Tuning a nanobody against phosphomevalonate dehydratase

The target is the small subunit of an archaeal phosphomevalonate dehydratase: MKHIQLKGRTISKGQVEGEAIVSHKPISFLGGVNDDGIIIDKENELYGKSIKDKIFVFPTGKGSTVGSYVIYALAKKGILKGIINSQCEVIVATGAILGKIPLVDNIDISKINNGDRVIINGDNGTIKLFKEE

The starting nanobody, numbered sequentially along its chain like the target, is: QVQLVESGGGLVQAGGSLRLSCAASGSISRKSNMGWYRQAPGKERELVAAIFSQPMAMYADSVKGRFTISRDNAKNTVYLQMNSLKPEDTAVYYCNFFEVSLTPDDIYKSNYWGKGTPVTVSS

Predicted complex (target, then binder):
Amino acid sequence: MKHIQLKGRTISKGQVEGEAIVSHKPISFLGGVNDDGIIIDKENELYGKSIKDKIFVFPTGKGSTVGSYVIYALAKKGILKGIINSQCEVIVATGAILGKIPLVDNIDISKINNGDRVIINGDNGTIKLFKEE
Amino acid sequence: QVQLVESGGGLVQAGGSLRLSCAASGSISRKSNMGWYRQAPGKERELVAAIFSQPMAMYADSVKGRFTISRDNAKNTVYLQMNSLKPEDTAVYYCNFFEVSLTPDDIYKSNYWGKGTPVTVSS
């Protein structure tokens, strides 16, 4: 087993490990993700898929400040475990910090594929990716 | 730079009502996150209610249907209307202001707490 380490910026502290689920499009939590963690934005390549028990990887957030509450609610339900961004924006950052969800941004997310095992270390701003040899 | 002053606490019998107020000194954004937390003796501080815009409020499950949070931006004041109070609601209630600002290089956080207003609900 081979692994790669990426260095970014900590937005929200904590450590978490999980399987990556990757969107290449910005995410609106209000209107794009339902209360059960299912992607409901029909324009997203992840439409119909669940983020539950996964590390959610996407370039950035968009939309309403209500999205911060959606992230918080998903965190309290144990659905949202961790986030990796290319460039975090304030809606996602606020929700993750309040919900105590580890989040690292300034990551080249093109290096992360759906199904990759990843570790977020939000205490030092690193991501470890596990690749099959 | 921001001070938060709670008022409206006190002693009330079970089934009664109280209205808490939290006045913010200084300039705060209409988009700032404001909320109420409470802490009973020997317990961790917990979220009671939070508001970003008026119809979009969050409540702890234990208070839904009994408590209502509202905000008056002109007065920089957030309110908590507490109805059908139970002895389990006994706690010190704290007002909170929380805001995040990001640049490409930096993250800035502002987190202010009031001194708290005690609420006692007798059986």

All structures and outcomes here are computed predictions, not laboratory measurements.

With V100H in place, the binder appears in the prediction to underperform the starting design by a wide margin. V100, in the binder's CDR3 loop, rests against the target's helical residues V90, T94 and I97. With histidine, the complex cannot be placed reliably, so the new contacts are unknown. A larger, polar ring is probably a poor fit for this mostly greasy patch, and the starting design remains the running best.

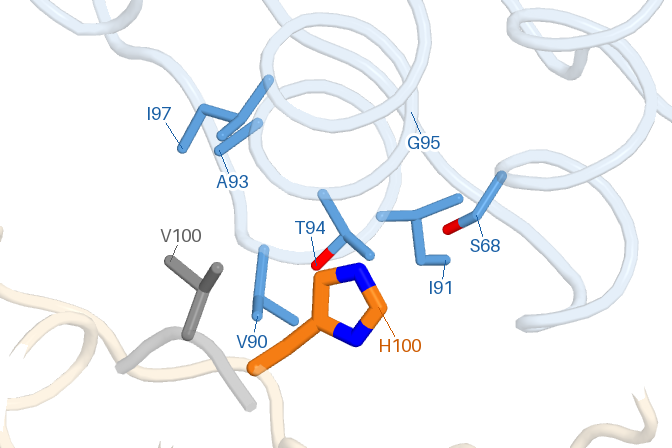
V100H overlaid on the earlier pose near target V90, T94 and I97, with the old side chain gray, the new one orange and target residues blue. Each close-up shows one of several predicted models, with close polar atoms joined by dashes; some don't hold up in repeat predictions, and the text doesn't count them.

It would seem that I51L, in CDR2, leaves predicted affinity about where it was. Neither isoleucine nor leucine keeps up a contact with the target, so the swap has little to act on. It is not kept.

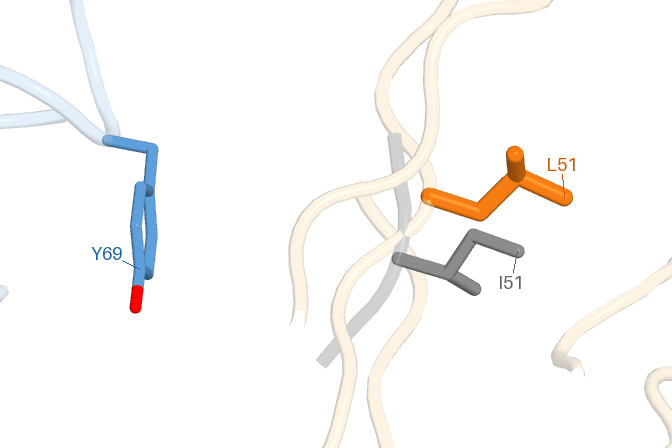
I51L with target Y69.

Upon D106Y, the modelled complex forms about as readily as before. Aspartate at this CDR3 position only grazes the target's R9, and tyrosine does the same. A salt bridge appears elsewhere, between binder E44 and target K76, but brings no evident benefit, and D106 stays.

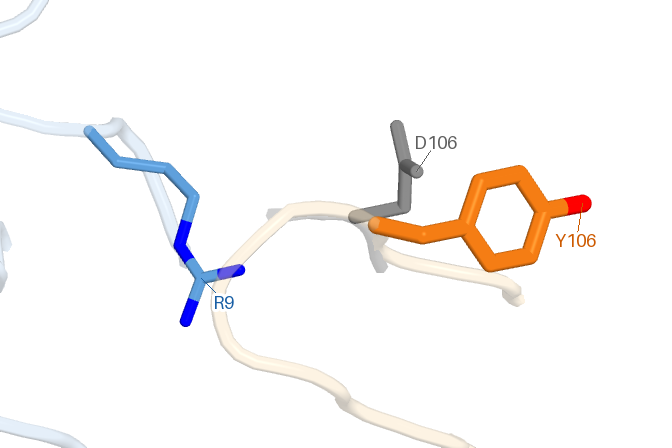
D106Y with target R9.

With L102K in place, the binder is predicted to fall far short of the running best. L102, in CDR3, lies against the target's loop residues C88 and E89. A lysine might look like a partner for that glutamate, yet the variant yields no trustworthy binding geometry. The site likely values leucine's nonpolar surface more than a possible charge pair, and the swap is dropped.

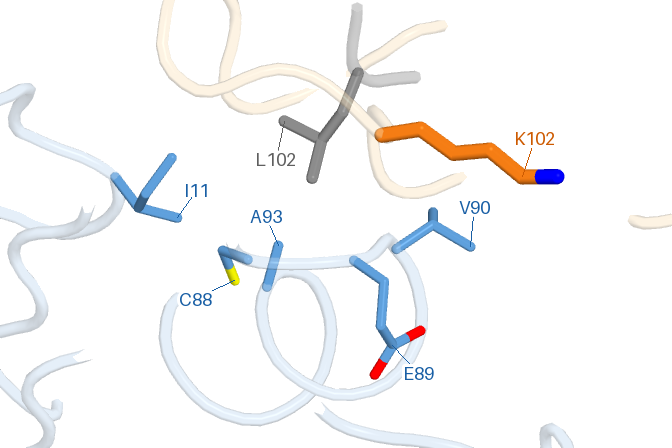
L102K overlaid on the earlier pose near target I11, C88 and E89.

It would seem that I107L leaves computed affinity essentially unchanged. Both side chains at this CDR3 position lean on I11, in a strand of the target. That hydrophobic contact apparently tolerates a shift in branching, and the running best keeps its isoleucine.

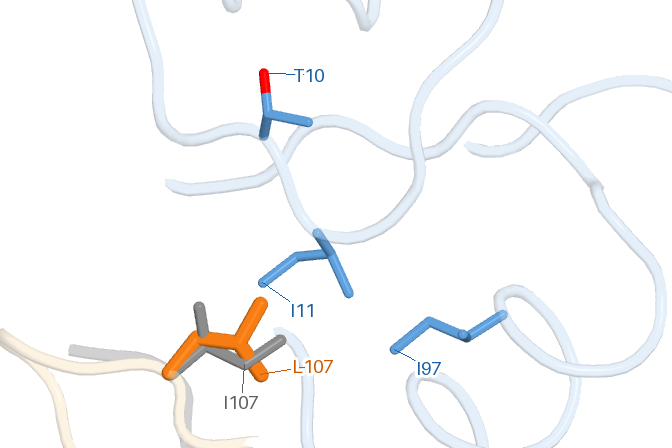
I107L with target T10, I11 and I97.

Upon S101R, the complex is predicted to form more readily. Neither serine nor arginine at this CDR3 position touches the target consistently, so the contacts do not explain the gain. An effect on loop shape or overall charge is possible, but only a guess. This design becomes the running best.

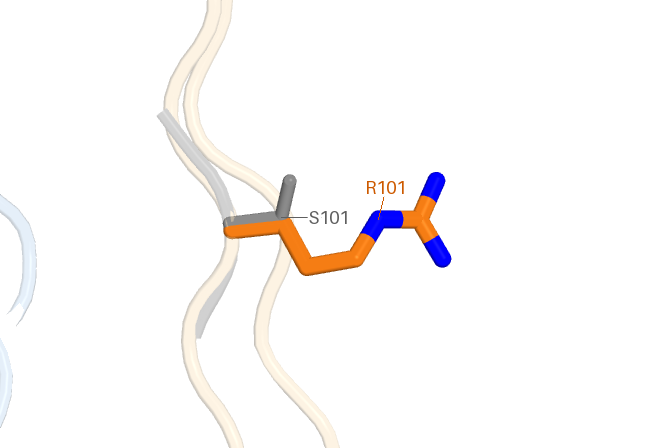
S101R, with no target residue close enough to draw.

With M56A, F98I and D106R in place together, the binder appears to far outbind the running best in the prediction. In CDR2, alanine gives up the contact M56 made with target V66. In CDR3, I98 meets the same target residues as the phenylalanine did, T94, I97 and L98, while R106 merely brushes target R9, as the aspartate did.

The new contacts lie elsewhere. The binder's framework residue R45 gains a backbone hydrogen bond to target Y72, binder K109 hydrogen-bonds to the backbone of target I11, and binder N111 settles against target I97. Smaller side chains may let the two surfaces seat more closely, but no single swap can take the credit. All three are carried forward.

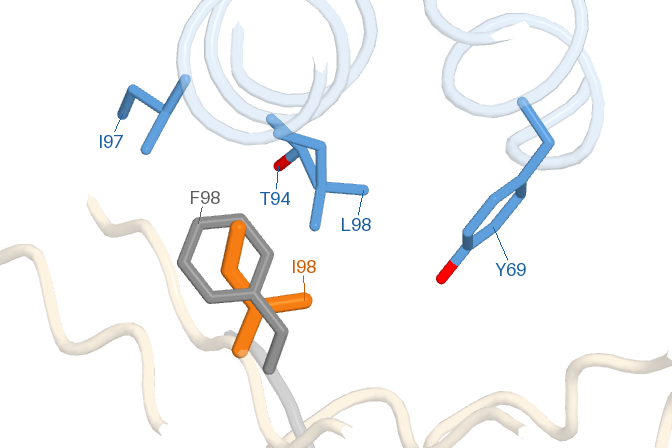
F98I with target Y69, T94, I97 and L98.

It would seem that I98K leaves predicted affinity much lower. Lysine holds on to target L98 but lets go of T94 and I97. The binder picks up contacts from F52 to target S68 and from A56 to target V66, while losing those from Y37 and R45 to target Y72 and from F52 to V66. Putting a charge against a hydrophobic helix face probably shifts the whole binder, and I98 stays.

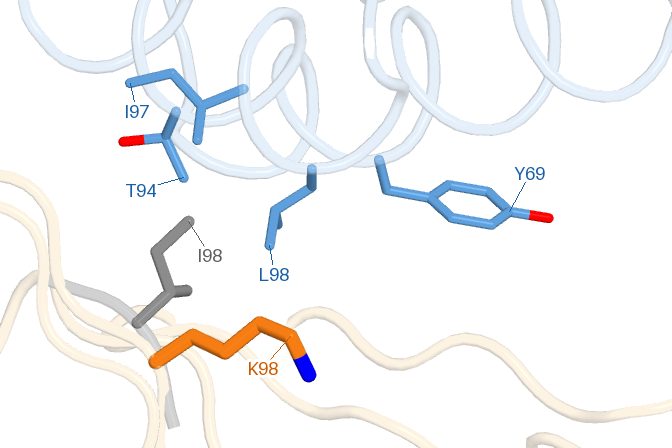
I98K with target Y69, T94, I97 and L98.

Upon A50V, V100L and T103L together, the modelled complex forms far less readily. V50, in CDR2, still meets target Y69, and L103, in CDR3, keeps the backbone hydrogen bond to target R9. L100 retains target T94 and I97 but trades V90 for A93. The hydrogen bonds from binder R45 and K109 disappear, as does the contact between binder M58 and target V66. Each swap adds bulk, so crowding is plausible, though the blame cannot be assigned to any one. None is kept.

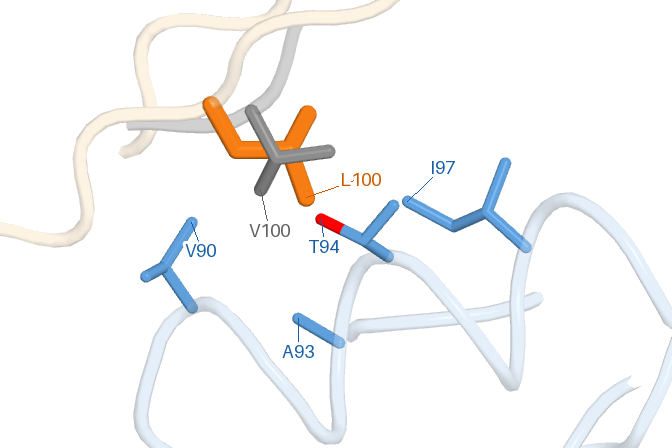
V100L with target V90, A93, T94 and I97.

With L102W in place, the binder is expected to underperform the running best badly. Tryptophan reaches more of the target than leucine, adding V90 and A93 to C88 and E89. However, binder T103 loses its backbone hydrogen bond to target R9, and binder I107 comes off target I11. The big ring seems to win its own contacts by prying the neighboring loop off the target's strand. Leucine stays.

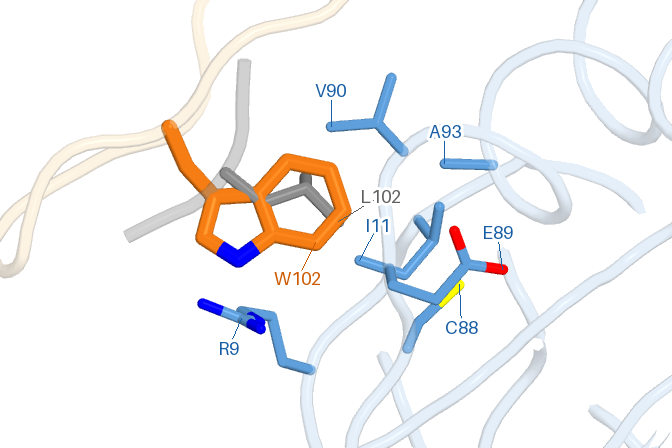
L102W with target R9, I11, C88, E89, V90 and A93.

It would seem that I98L, I107T and K109R, all in CDR3, together leave computed affinity far lower. L98 in the binder keeps target T94 and L98 but misses I97. T107 only skims target T10, I11 and I97, where isoleucine sat against R9 and I11. R109 still touches target I97, but loses the hydrogen bond to I11 and brings its positive charge near target K13.

Binder R45, L102 and N111 also lose their holds on target Y72, C88 and I97, respectively. Looser packing and charge repulsion could both contribute, and this design cannot separate them. The running best is unchanged.

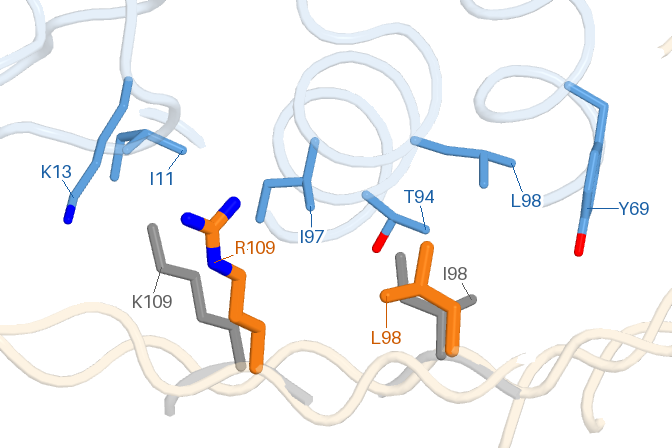
I98L and K109R with target I11, K13, T94, I97 and L98.

Upon T103A, the complex is predicted to form about as readily. Position 103 hydrogen-bonds to target R9 through its backbone, which alanine supplies as well as threonine. The side chain seems to matter little, and the swap is not adopted.

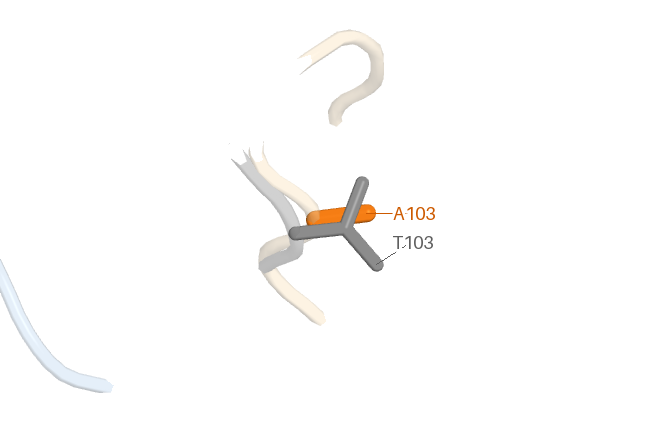
T103A, with no target residue near enough to show.

With F52N in place, the binder appears to roughly match the running best in the prediction. F52, in CDR2, covers target T65, V66 and Y69. Asparagine keeps V66, hydrogen-bonds to T65 and gives up Y69, which binder N33 now contacts. Binder M58 moves from target V66 to V70, binder I98 loses target I97, the hydrogen bond from binder K109 goes, and binder D61 nears the like-charged target D35. Gains and losses seem to cancel, and F52 stays.

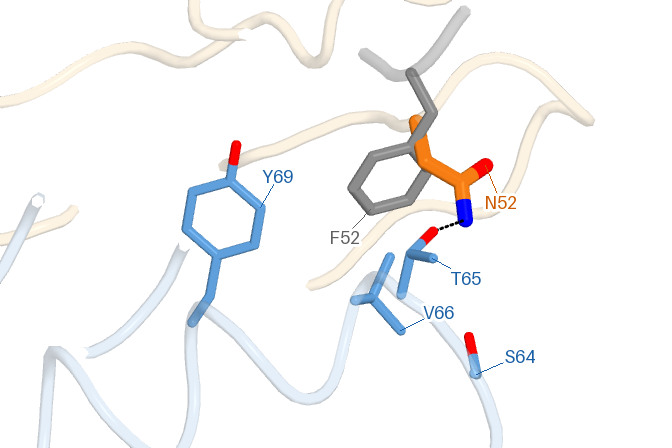
F52N with target T65, V66 and Y69.

It would seem that L102Y leaves predicted affinity lower. Tyrosine hydrogen-bonds to the backbone of target C88 and lies against E89 and V90, while binder V100 slides from target V90 to A93. As with tryptophan, the backbone bond from binder T103 to target R9 is lost. A large ring here again appears to cost the loop more than it adds, so the swap is dropped.

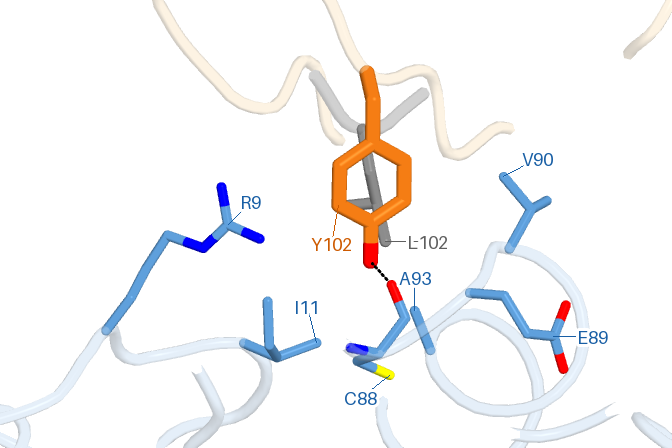
L102Y with target R9, C88, E89, V90 and A93.

Upon D105E, the modelled complex forms much as it did before. Aspartate at this CDR3 position has only a glancing contact with target R9, and glutamate has no lasting one. The longer acid finds no salt bridge to the arginine, and D105 remains.

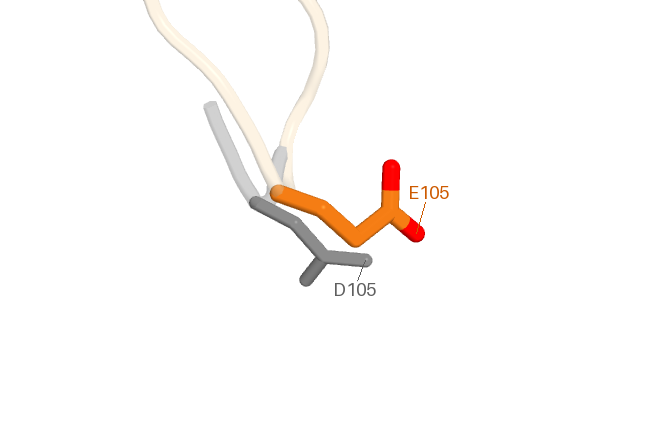
D105E, with no target residue within drawing range.

With I98Q in place, the binder is predicted to trail the running best by a long way. Isoleucine's contacts with target T94, I97 and L98 give way to a complex too uncertain to interpret. Glutamine is uncharged, so this result and the lysine one together suggest that polarity itself is unwelcome here. I98 is retained.

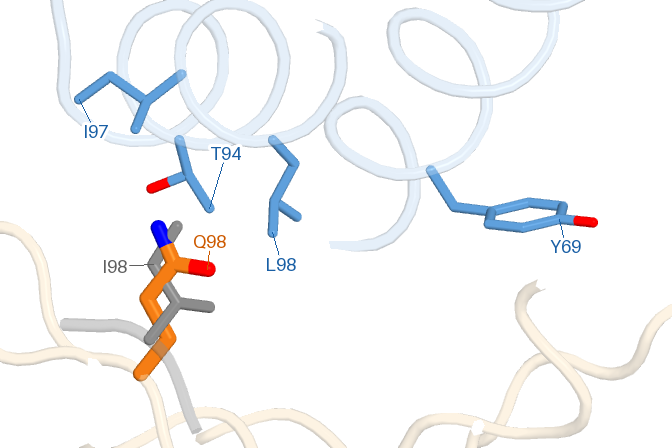
I98Q with target Y69, T94, I97 and L98.

It would seem that I107Y leaves computed affinity higher. Isoleucine touched target R9 and I11, whereas tyrosine both lies against I11 and hydrogen-bonds to its backbone. Binder K109 loses its own bond to that backbone, but binder L102 now reaches target I11 and binder P104 meets target Q87. Tyrosine probably suits the spot because it offers nonpolar surface and a hydrogen bond at once, which leucine could not. This design becomes the running best.

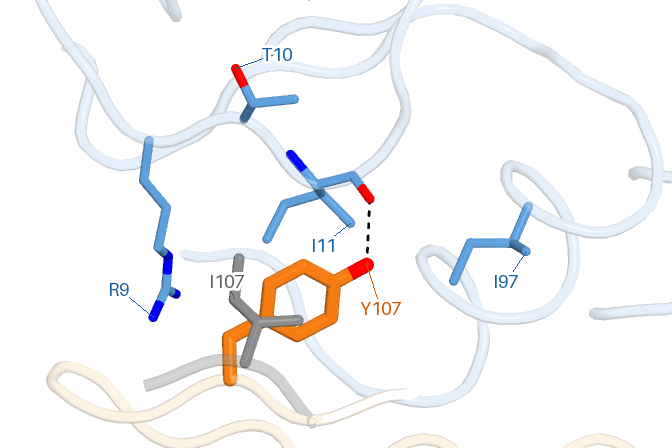
I107Y with target R9, T10, I11 and I97.

Upon F52L, L102V and Y107T together, the complex is predicted to form less readily. L52 preserves the contacts with target T65, V66 and Y69. The shorter V102 only grazes the area around target I11 and C88, and T107 touches target R9 instead of holding I11. Binder K109 regains its hydrogen bond and binder V100 gains target I97, but binder P104 loses its backbone bond to R9. The smaller CDR3 side chains may underfill the site, although neither is tested alone. None of the three is kept.

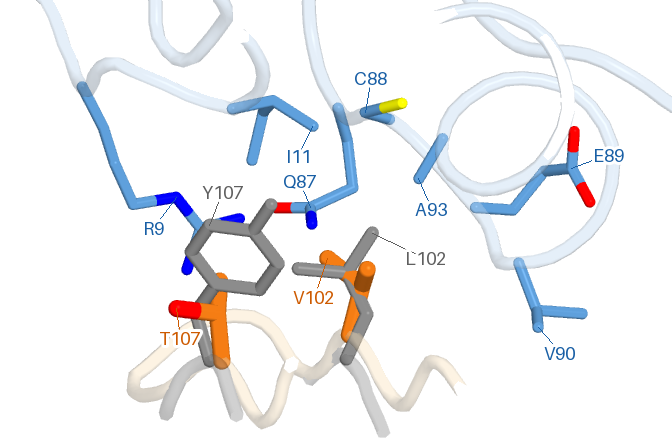
L102V and Y107T with target R9, I11, Q87, C88 and E89.

The best design overall carries M56A, F98I, S101R, D106R and I107Y. It is predicted to bind far better than the starting nanobody, with a confidently modelled interface.

Its sequence is: QVQLVESGGGLVQAGGSLRLSCAASGSISRKSNMGWYRQAPGKERELVAAIFSQPAAMYADSVKGRFTISRDNAKNTVYLQMNSLKPEDTAVYYCNFIEVRLTPDRYYKSNYWGKGTPVTVSS

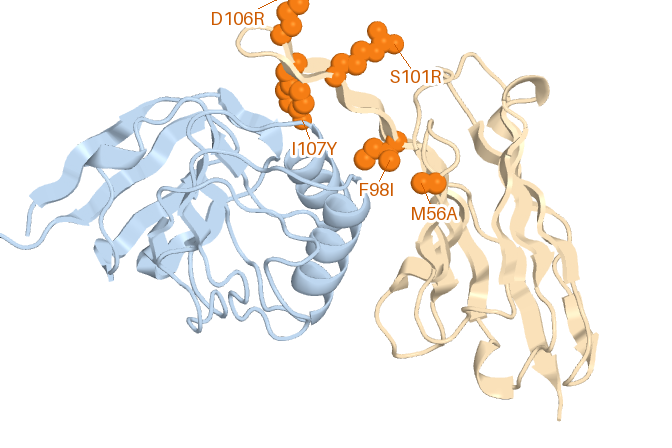
The whole final complex, with the target pale blue, the binder pale orange and side chains that differ from the start as orange spheres.

The predictions favor a hydrophobic CDR3 core of moderate size. Binder I98 and V100 cover the target's helical patch of V90, T94, I97 and L98, with binder K109 and N111 also resting on I97. Binder L102 fits against target I11, C88 and E89. These core positions fare poorly with polar or charged replacements, and 102 also with large rings, even when the ring adds contacts.

Along the target's strand, the predictions favor backbone hydrogen bonds from binder positions 103 and 104 to R9, and a tyrosine at 107 that both touches and hydrogen-bonds to I11. The swaps tried singly at 51, 103, 105 and 106 make little difference, while arginine at 101 helps for reasons the contacts do not reveal.

The rest of the interface comes from binder L47, A50, F52 and M58 around target V66 and Y69, and binder Y37 and R45 at target Y72. Position 52 can trade its ring for a side chain that hydrogen-bonds to target T65. Above all, the predictions favor keeping polar groups out of the core and avoiding bulk that pulls CDR3 away from R9 and I11.